Substitutions in a minibinder against an archaeal SWIM-type domain protein

The binder covers a mostly helical face of an archaeal SWIM-type domain-containing protein, where hydrophobic side chains lie among lysines and arginines, next to a loop with exposed backbone. All structures and binding effects here are computed estimates that only experiments could confirm.

Target sequence: MPSKIVPRLKRARRINDEEISIQKLGENRIEAIIGDYHLVIDLENRIILHDCADWSRCIPQKRFCKHLGKLFLTLPKEKSIEILRKIFSEKPYWEFRPYAGF

Starting binder, 93 residues: NKKKEKEKKKVLKKIKLIYNLIIKILVKVMMFVDSPIAEMMYKIVEKLLDKFEKIVDKGSDPALEKLNDILDKLVEFIEKLDKKIEEDDEDEQ

In silico complex, binder last:
């Protein structure tokens, strides 16, 4: 049976690991890390790259996971709205893909 | 002066809250699978963004409160739809 101390410490770190870090906030590209997961929004090529557990189900439906929601609630508000409107209005041209590399 | 500055800060705070509500709605719309309701909700939000822009220029606190009420009701509606969709998926599996 795992010790009570070990599960408690891991839960605390997982809460902290879900913190969002914006790695790049460019005109045409946003890169972020949420916990151990990566998020890339490539506005030039209309691609979203991600690697969370739910993402494989999101890809074929072109729907957001909760991590994308957290990203847009964190970005500057005007930028979030601009990007969200672009994705929704141009959804057939967007591709959701696995983050393959690191 | 100080009264005008304090009223301006209050208006700016409400503007930031409204931005948050709009983003929550847009995110939720994007979490829905291919839904005519999601498209309808997006069109409503587009019209509200147009009104929001005009209200921001005026700085009208009562107009911001009314917009906030509308957006809160939209969030409530979307959350009820989201829960209903989850229940239907559970029934299938």
């Amino acid at each position: 049976m795992p010790s009570k101390i070990v599960p408690r410490l891991k839960r605390a770190r997982r809460i902290n690991d879900e913190e969002i870090s914006i790695q790049k906030l460019g005109e045409n590209r946003i890169e972020a890390i949420i916990g151990d997961y990566h998020l890339v929004i490539d506005l030039e090529n209309r691609i979203i790259l991600h690697d969370c557990a739910d993402w494989s189900r999101c890809i074929p439906q072109k729907r957001f996971c909760k991590h994308l929601g957290k990203l847009f609630l964190t970005l500057p508000k005007e930028k979030s709205i601009e990007i969200l409107r672009k994705i929704f209005s141009e959804k057939p041209y967007w591709e959701f893909r696995p983050y393959a590399g690191f | 002066n100080k009264k005008k500055e304090k009223e301006k800060k209050k208006v700016l705070k409400k503007i930031k809250l409204i931005y948050n509500l709009i983003i929550k709605i847009l995110v939720k719309v994007m979490m829905f699978v291919d839904s005519p309701i999601a498209e309808m909700m997006y069109k409503i939000v587009e019209k509200l963004l147009d009104k929001f822009e005009k209200i921001v220029d005026k700085g009208s606190d009562p107009a911001l409160e009314k917009l906030n009420d509308i957006l809160d009701k939209l969030v409530e509606f979307i959350e009820k739809l989201d829960k209903k969709i989850e229940e239907d998926d559970e029934d299938e599996q």

The binder's first helix lays I23, L26 and V27 across a patch that includes target F72, L73, I81 and L84. Binder M30 forms a backbone-to-backbone hydrogen bond with target F64, and from the second helix, E46 makes a salt bridge with target R85. Each mutant is built on the running best and compared with it. Residues belong to the binder unless marked as the target's.

Y19->Q + I23->H + M30->F is predicted to be very harmful. Q19 gives up most of the tyrosine's contact with target K77, E78 and I81. H23 hydrogen bonds to target S80 and the F72 backbone, but brings a polar ring into a largely hydrophobic site. F30 reaches further, to target L84, I87 and K91, and the binder moves. The added contacts evidently do not compensate, and the start remains the running best.

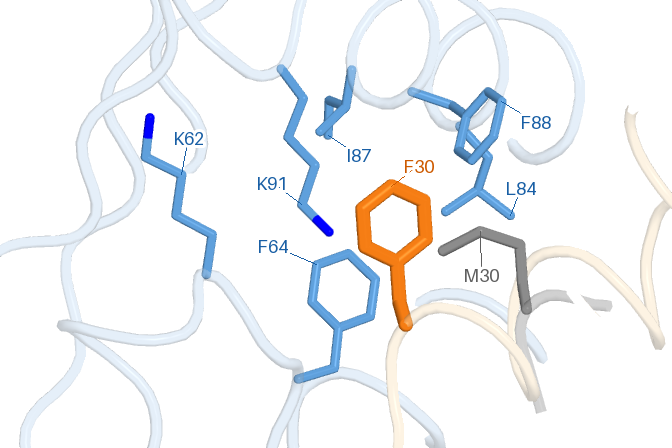
M30->F near target F64, L84, I87 and F88, with the old binder overlaid on the new pose, the old side chain gray, the new one orange and target residues blue. Dashes in these pictures mark polar contacts in a single prediction; some don't hold up in repeat predictions, and the text doesn't count them.

For N20->Q + V29->I + L49->K, the prediction is very harmful, with no reliable placement of the binder. N20 had hydrogen bonded to target K77, V29 lay against target F88, and L49 against target I81 and R85. A lysine beside that arginine is a plausible but unproven cause.

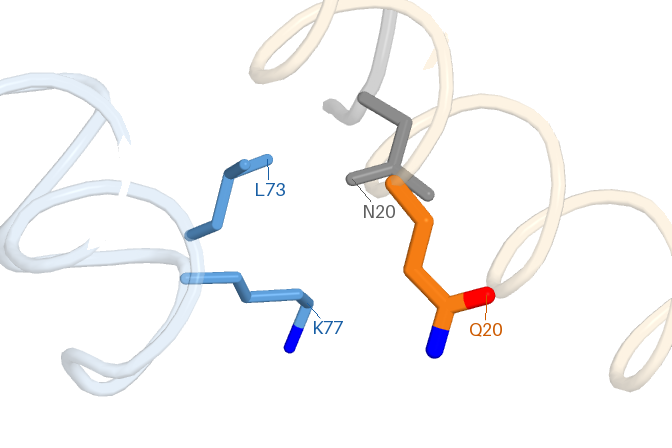
N20->Q with target L73 and K77.

Y19->L + V27->I + V29->I is predicted to be helpful and becomes the running best. In the first helix, L19 retains contact with target K77 and I81, and I29 with target F88. I27 exchanges target L84 for F72 and L73 while staying against G69. Its extra carbon may better fill the space over that glycine, though the credit is shared. I29 also looks less likely to explain the previous result.

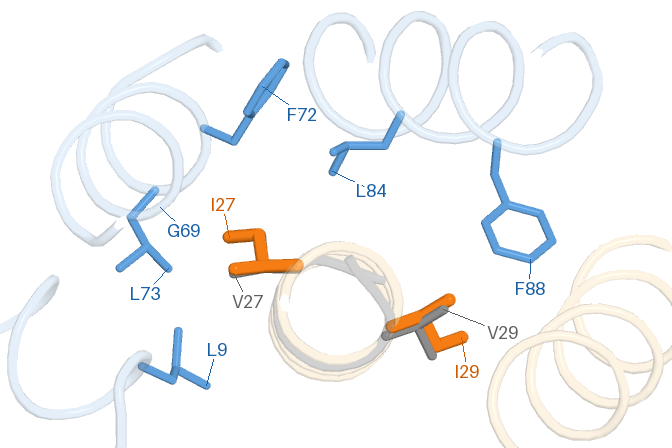
V27->I and V29->I with target G69, F72, L73 and F88, the old binder overlaid on the new pose.

E39->K + V75->L is predicted to be helpful, and both substitutions carry forward. Position 39, in the second helix, only grazes target F88 before and after, and position 75, in the third, makes no lasting target contact. The M31 backbone gains a hydrogen bond to target R8, but the substituted residues' own contacts do not explain the improvement.

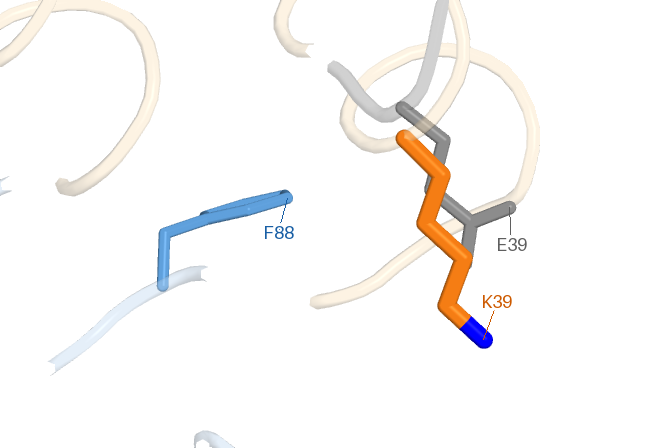
E39->K beside target F88.

K14->L + I23->V + N68->L is predicted to be helpful and takes over as the running best. Positions 14 and 68 stay off the target, where leucine may stabilize the binder's helices. The smaller V23 keeps isoleucine's contacts with target K77, S80 and I81. The binder resettles, bringing I27 and M31 against target I15 and moving K24 away from the like charge of target R13, while the R8 hydrogen bond and I27's contact with target L9 disappear. No substitution can be singled out.

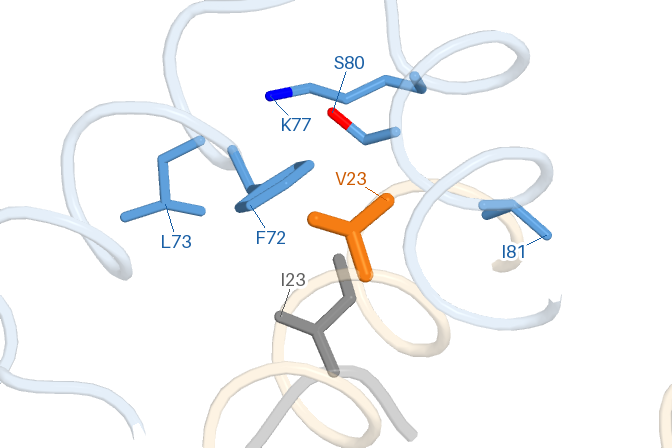
I23->V among target F72, L73, K77, S80 and I81.

I22->P + Y42->K + E86->D comes out as very harmful in the prediction, leaving no dependable bound arrangement. I22 had rested on target I81, and proline probably disrupts the first helix. Lysine removes a ring that lay against target R85 and F88, adding positive charge near the arginine. E86 had no lasting target contact.

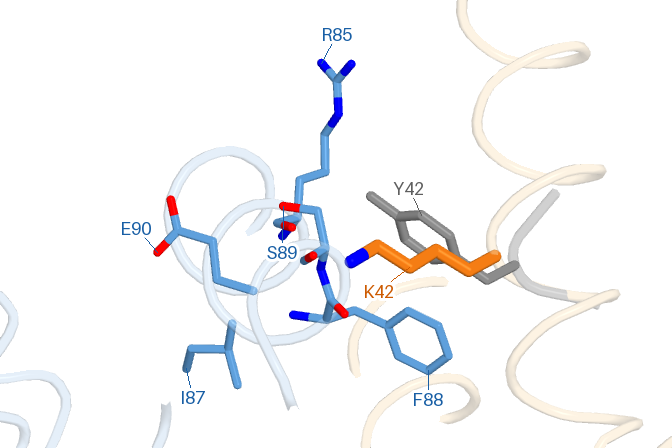
Y42->K near target R85 and F88, with the mutant overlaid on the earlier design's pose.

V33->I + I85->L + D89->A is predicted to be harmless, and the running best stays. In the loop after the first helix, I33 touches target Q61 as valine did. Positions 85 and 89, in the third helix, have little or no target contact. The binder slides off target I15 without apparent cost.

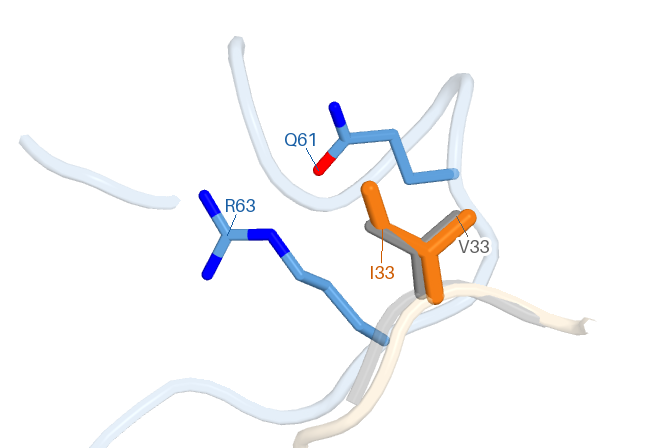
V33->I with target Q61 and R63.

The prediction for N20->E + M31->L + L49->K is very harmful. E20 comes closer to target K77, but L31 retains only target F64, losing methionine's contacts with target R13 and I15. K49 places its charge near target R85. Both mutants containing K49 fare badly, which is consistent with repulsion, although neither isolates it.

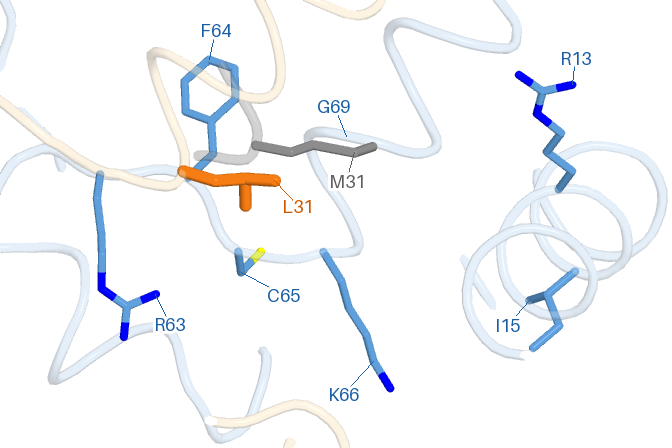
M31->L with target R13, I15 and F64.

I29->K + M30->F + D34->E is predicted to be very harmful. K29 largely gives up isoleucine's packing against target F88, and E34 loses faint contacts with target Q61 and K91. F30 again keeps the backbone bond and extends toward target I87 as the binder moves. A rigid ring may fit here less well than flexible methionine, despite touching more of the target.

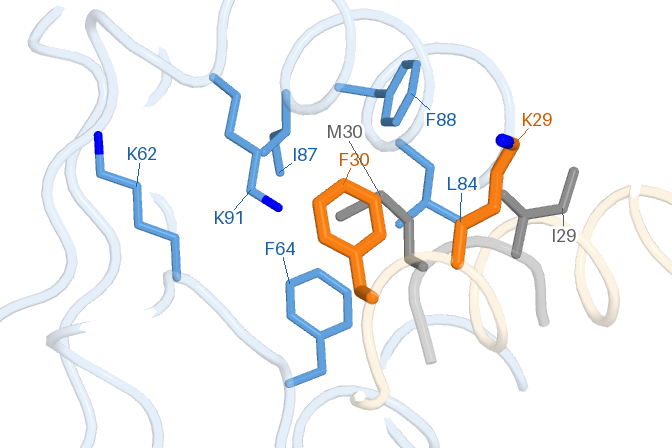
M30->F and I29->K with target F64, L84, I87, F88 and K91.

L19->Y + M31->Q + Y42->Q is predicted to be harmful. The restored Y19 lies against target E78 and I81. Q31, like leucine, holds only target F64, and Q42 keeps target F88 but loses both its packing and its hydrogen bond with target R85. New salt bridges from D50 and E53 to that arginine apparently cannot offset these changes.

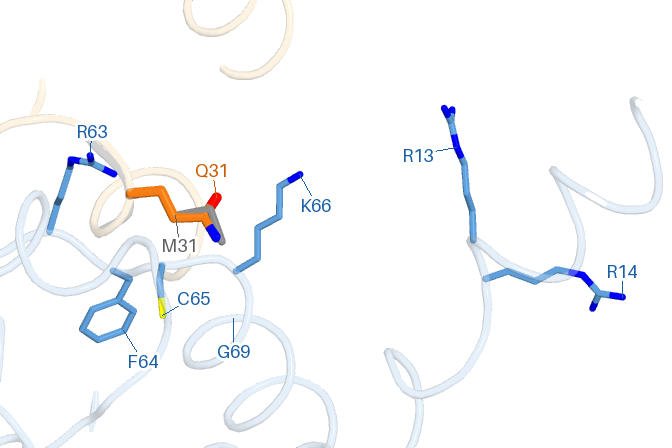
M31->Q with target R13 and F64.

With L26->Y + V33->I, the predicted effect is harmful. Y26 stays on target L84 but trades target I81 for R85, and the binder moves. I33 still touches target Q61 and was tolerated earlier, so the likelier cause is the bulky tyrosine in the middle of the hydrophobic patch.

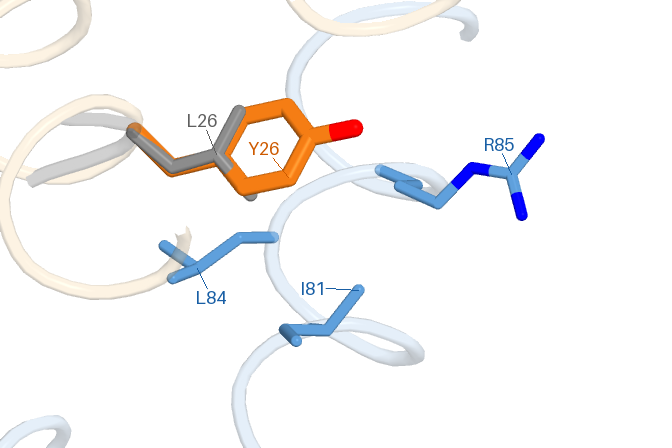
L26->Y with target I81, L84 and R85.

E53->Q + I85->T is predicted to be harmless and is not kept. E53 had only brushed target R85, and I85 target R13. Neither replacement maintains a target contact, suggesting that these edge positions contribute little.

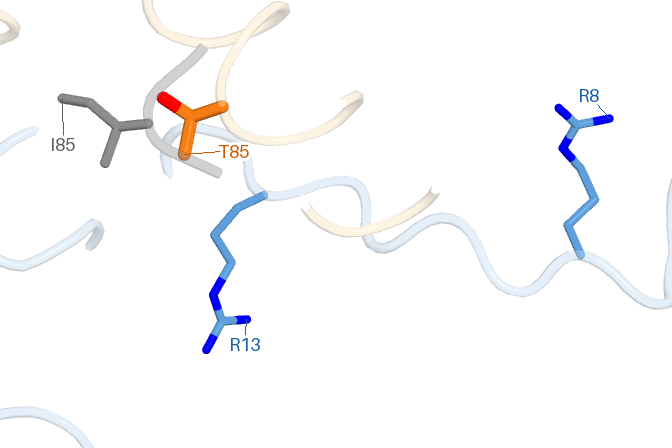
I85->T with target R8 and R13.

K24->M + Y42->F also registers as harmless in the prediction, leaving the running best in place. M24, which as lysine skimmed target L73, now meets target L9. F42 loses the hydrogen bond to the target R85 backbone but stays against R85 and F88 and reaches S89. The ring therefore seems to matter more than the hydroxyl.

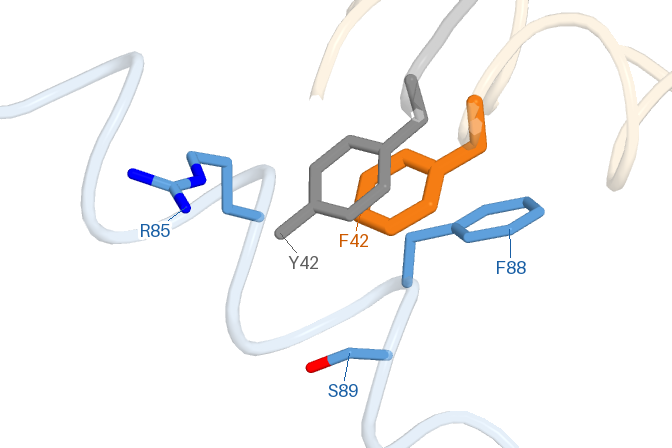
Y42->F with target R85, F88 and S89.

L17->I + E76->D is predicted to be harmless and is not adopted. Both substitutions preserve side-chain character, in the first and third helices, and neither position engages the target before or after.

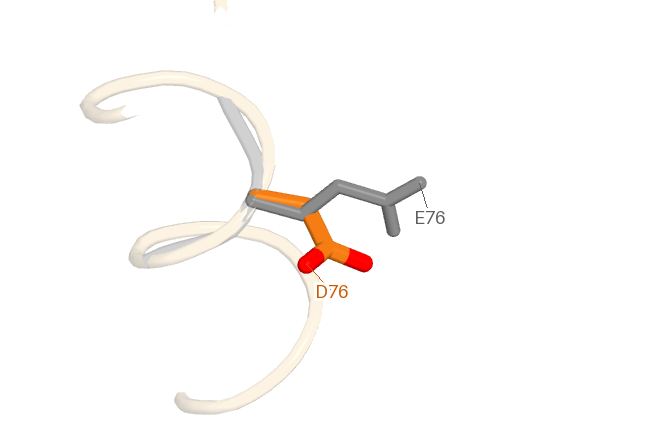
E76->D, with no target residue close enough to draw.

L26->R + V33->A + D89->E is predicted to be very harmful. R26 hydrogen bonds to the target I81 backbone and still touches target L84, but replaces leucine's hydrophobic cover with a charge near target R85. A33 keeps target Q61, while E89 approaches the like charge of target D54. As with tyrosine, losing leucine's fit at 26 probably contributes.

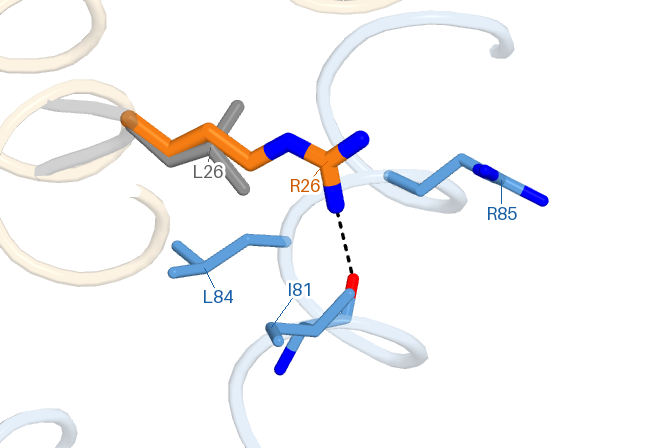
L26->R with target I81, L84 and R85.

For L19->V + M31->W + A38->F, the predicted effect is very harmful. V19 rests on target K77, and F38 only grazes target F88, as alanine did. W31 loses target R13 and I15 and merely skims the target loop from R63 to K66. Branched, polar and bulky replacements at 31 all lose those contacts, suggesting that the site suits a slender hydrophobic chain.

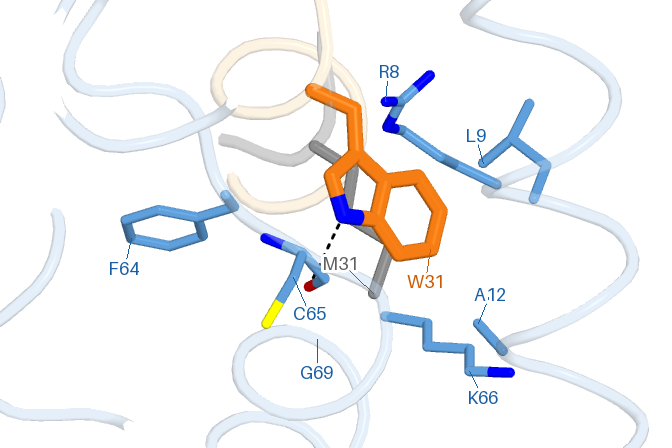
M31->W with target F64, C65 and K66.

K28->Y + L49->Y + E90->N is predicted to be very harmful. Near the end of the first helix, Y28 touches target L9 but loses lysine's hydrogen bond to the target R13 backbone. Y49 still lies against target R85, and position 90 stays clear. The lost bond or the added bulk could be responsible.

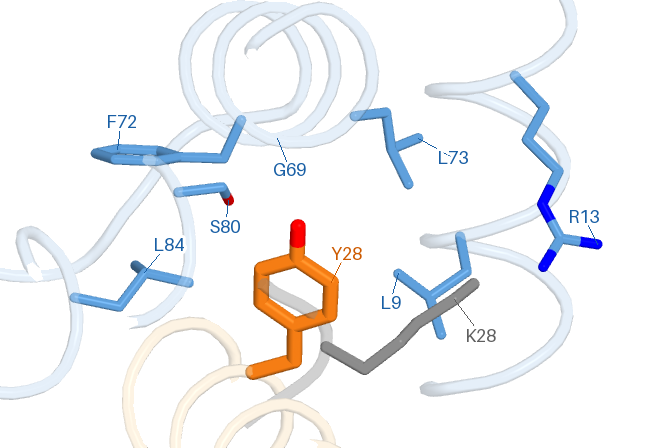
K28->Y with target L9 and R13.

The best design overall carries K14->L + Y19->L + I23->V + V27->I + V29->I + E39->K + N68->L + V75->L. It is predicted to bind far better than the start, with a confidently modelled interface.

Final binder: NKKKEKEKKKVLKLIKLILNLIVKILIKIMMFVDSPIAKMMYKIVEKLLDKFEKIVDKGSDPALEKLLDILDKLLEFIEKLDKKIEEDDEDEQ

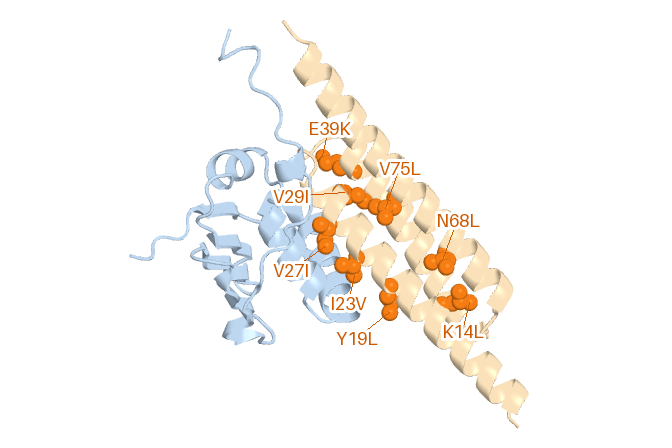
The final complex, with the target pale blue, the binder pale orange and side chains that differ from the start as orange spheres.

The predictions favor moderately sized aliphatic side chains along the binder's first helix: I22, V23 and L26 around target I81, I27 over target G69, F72 and L73, and I29 against target F88. They favor methionine at 30 and 31 beside target F64, with K28 reaching the target R13 backbone. On the second helix, the preferred arrangement surrounds target R85 with an aromatic ring at 42, glutamate at 46 and leucine at 49. Because substitutions came in groups, these preferences are inferences. They argue against proline in the first helix, positive charge near target R85, polar replacements in the hydrophobic patch, and large rings at 26, 30 or 31.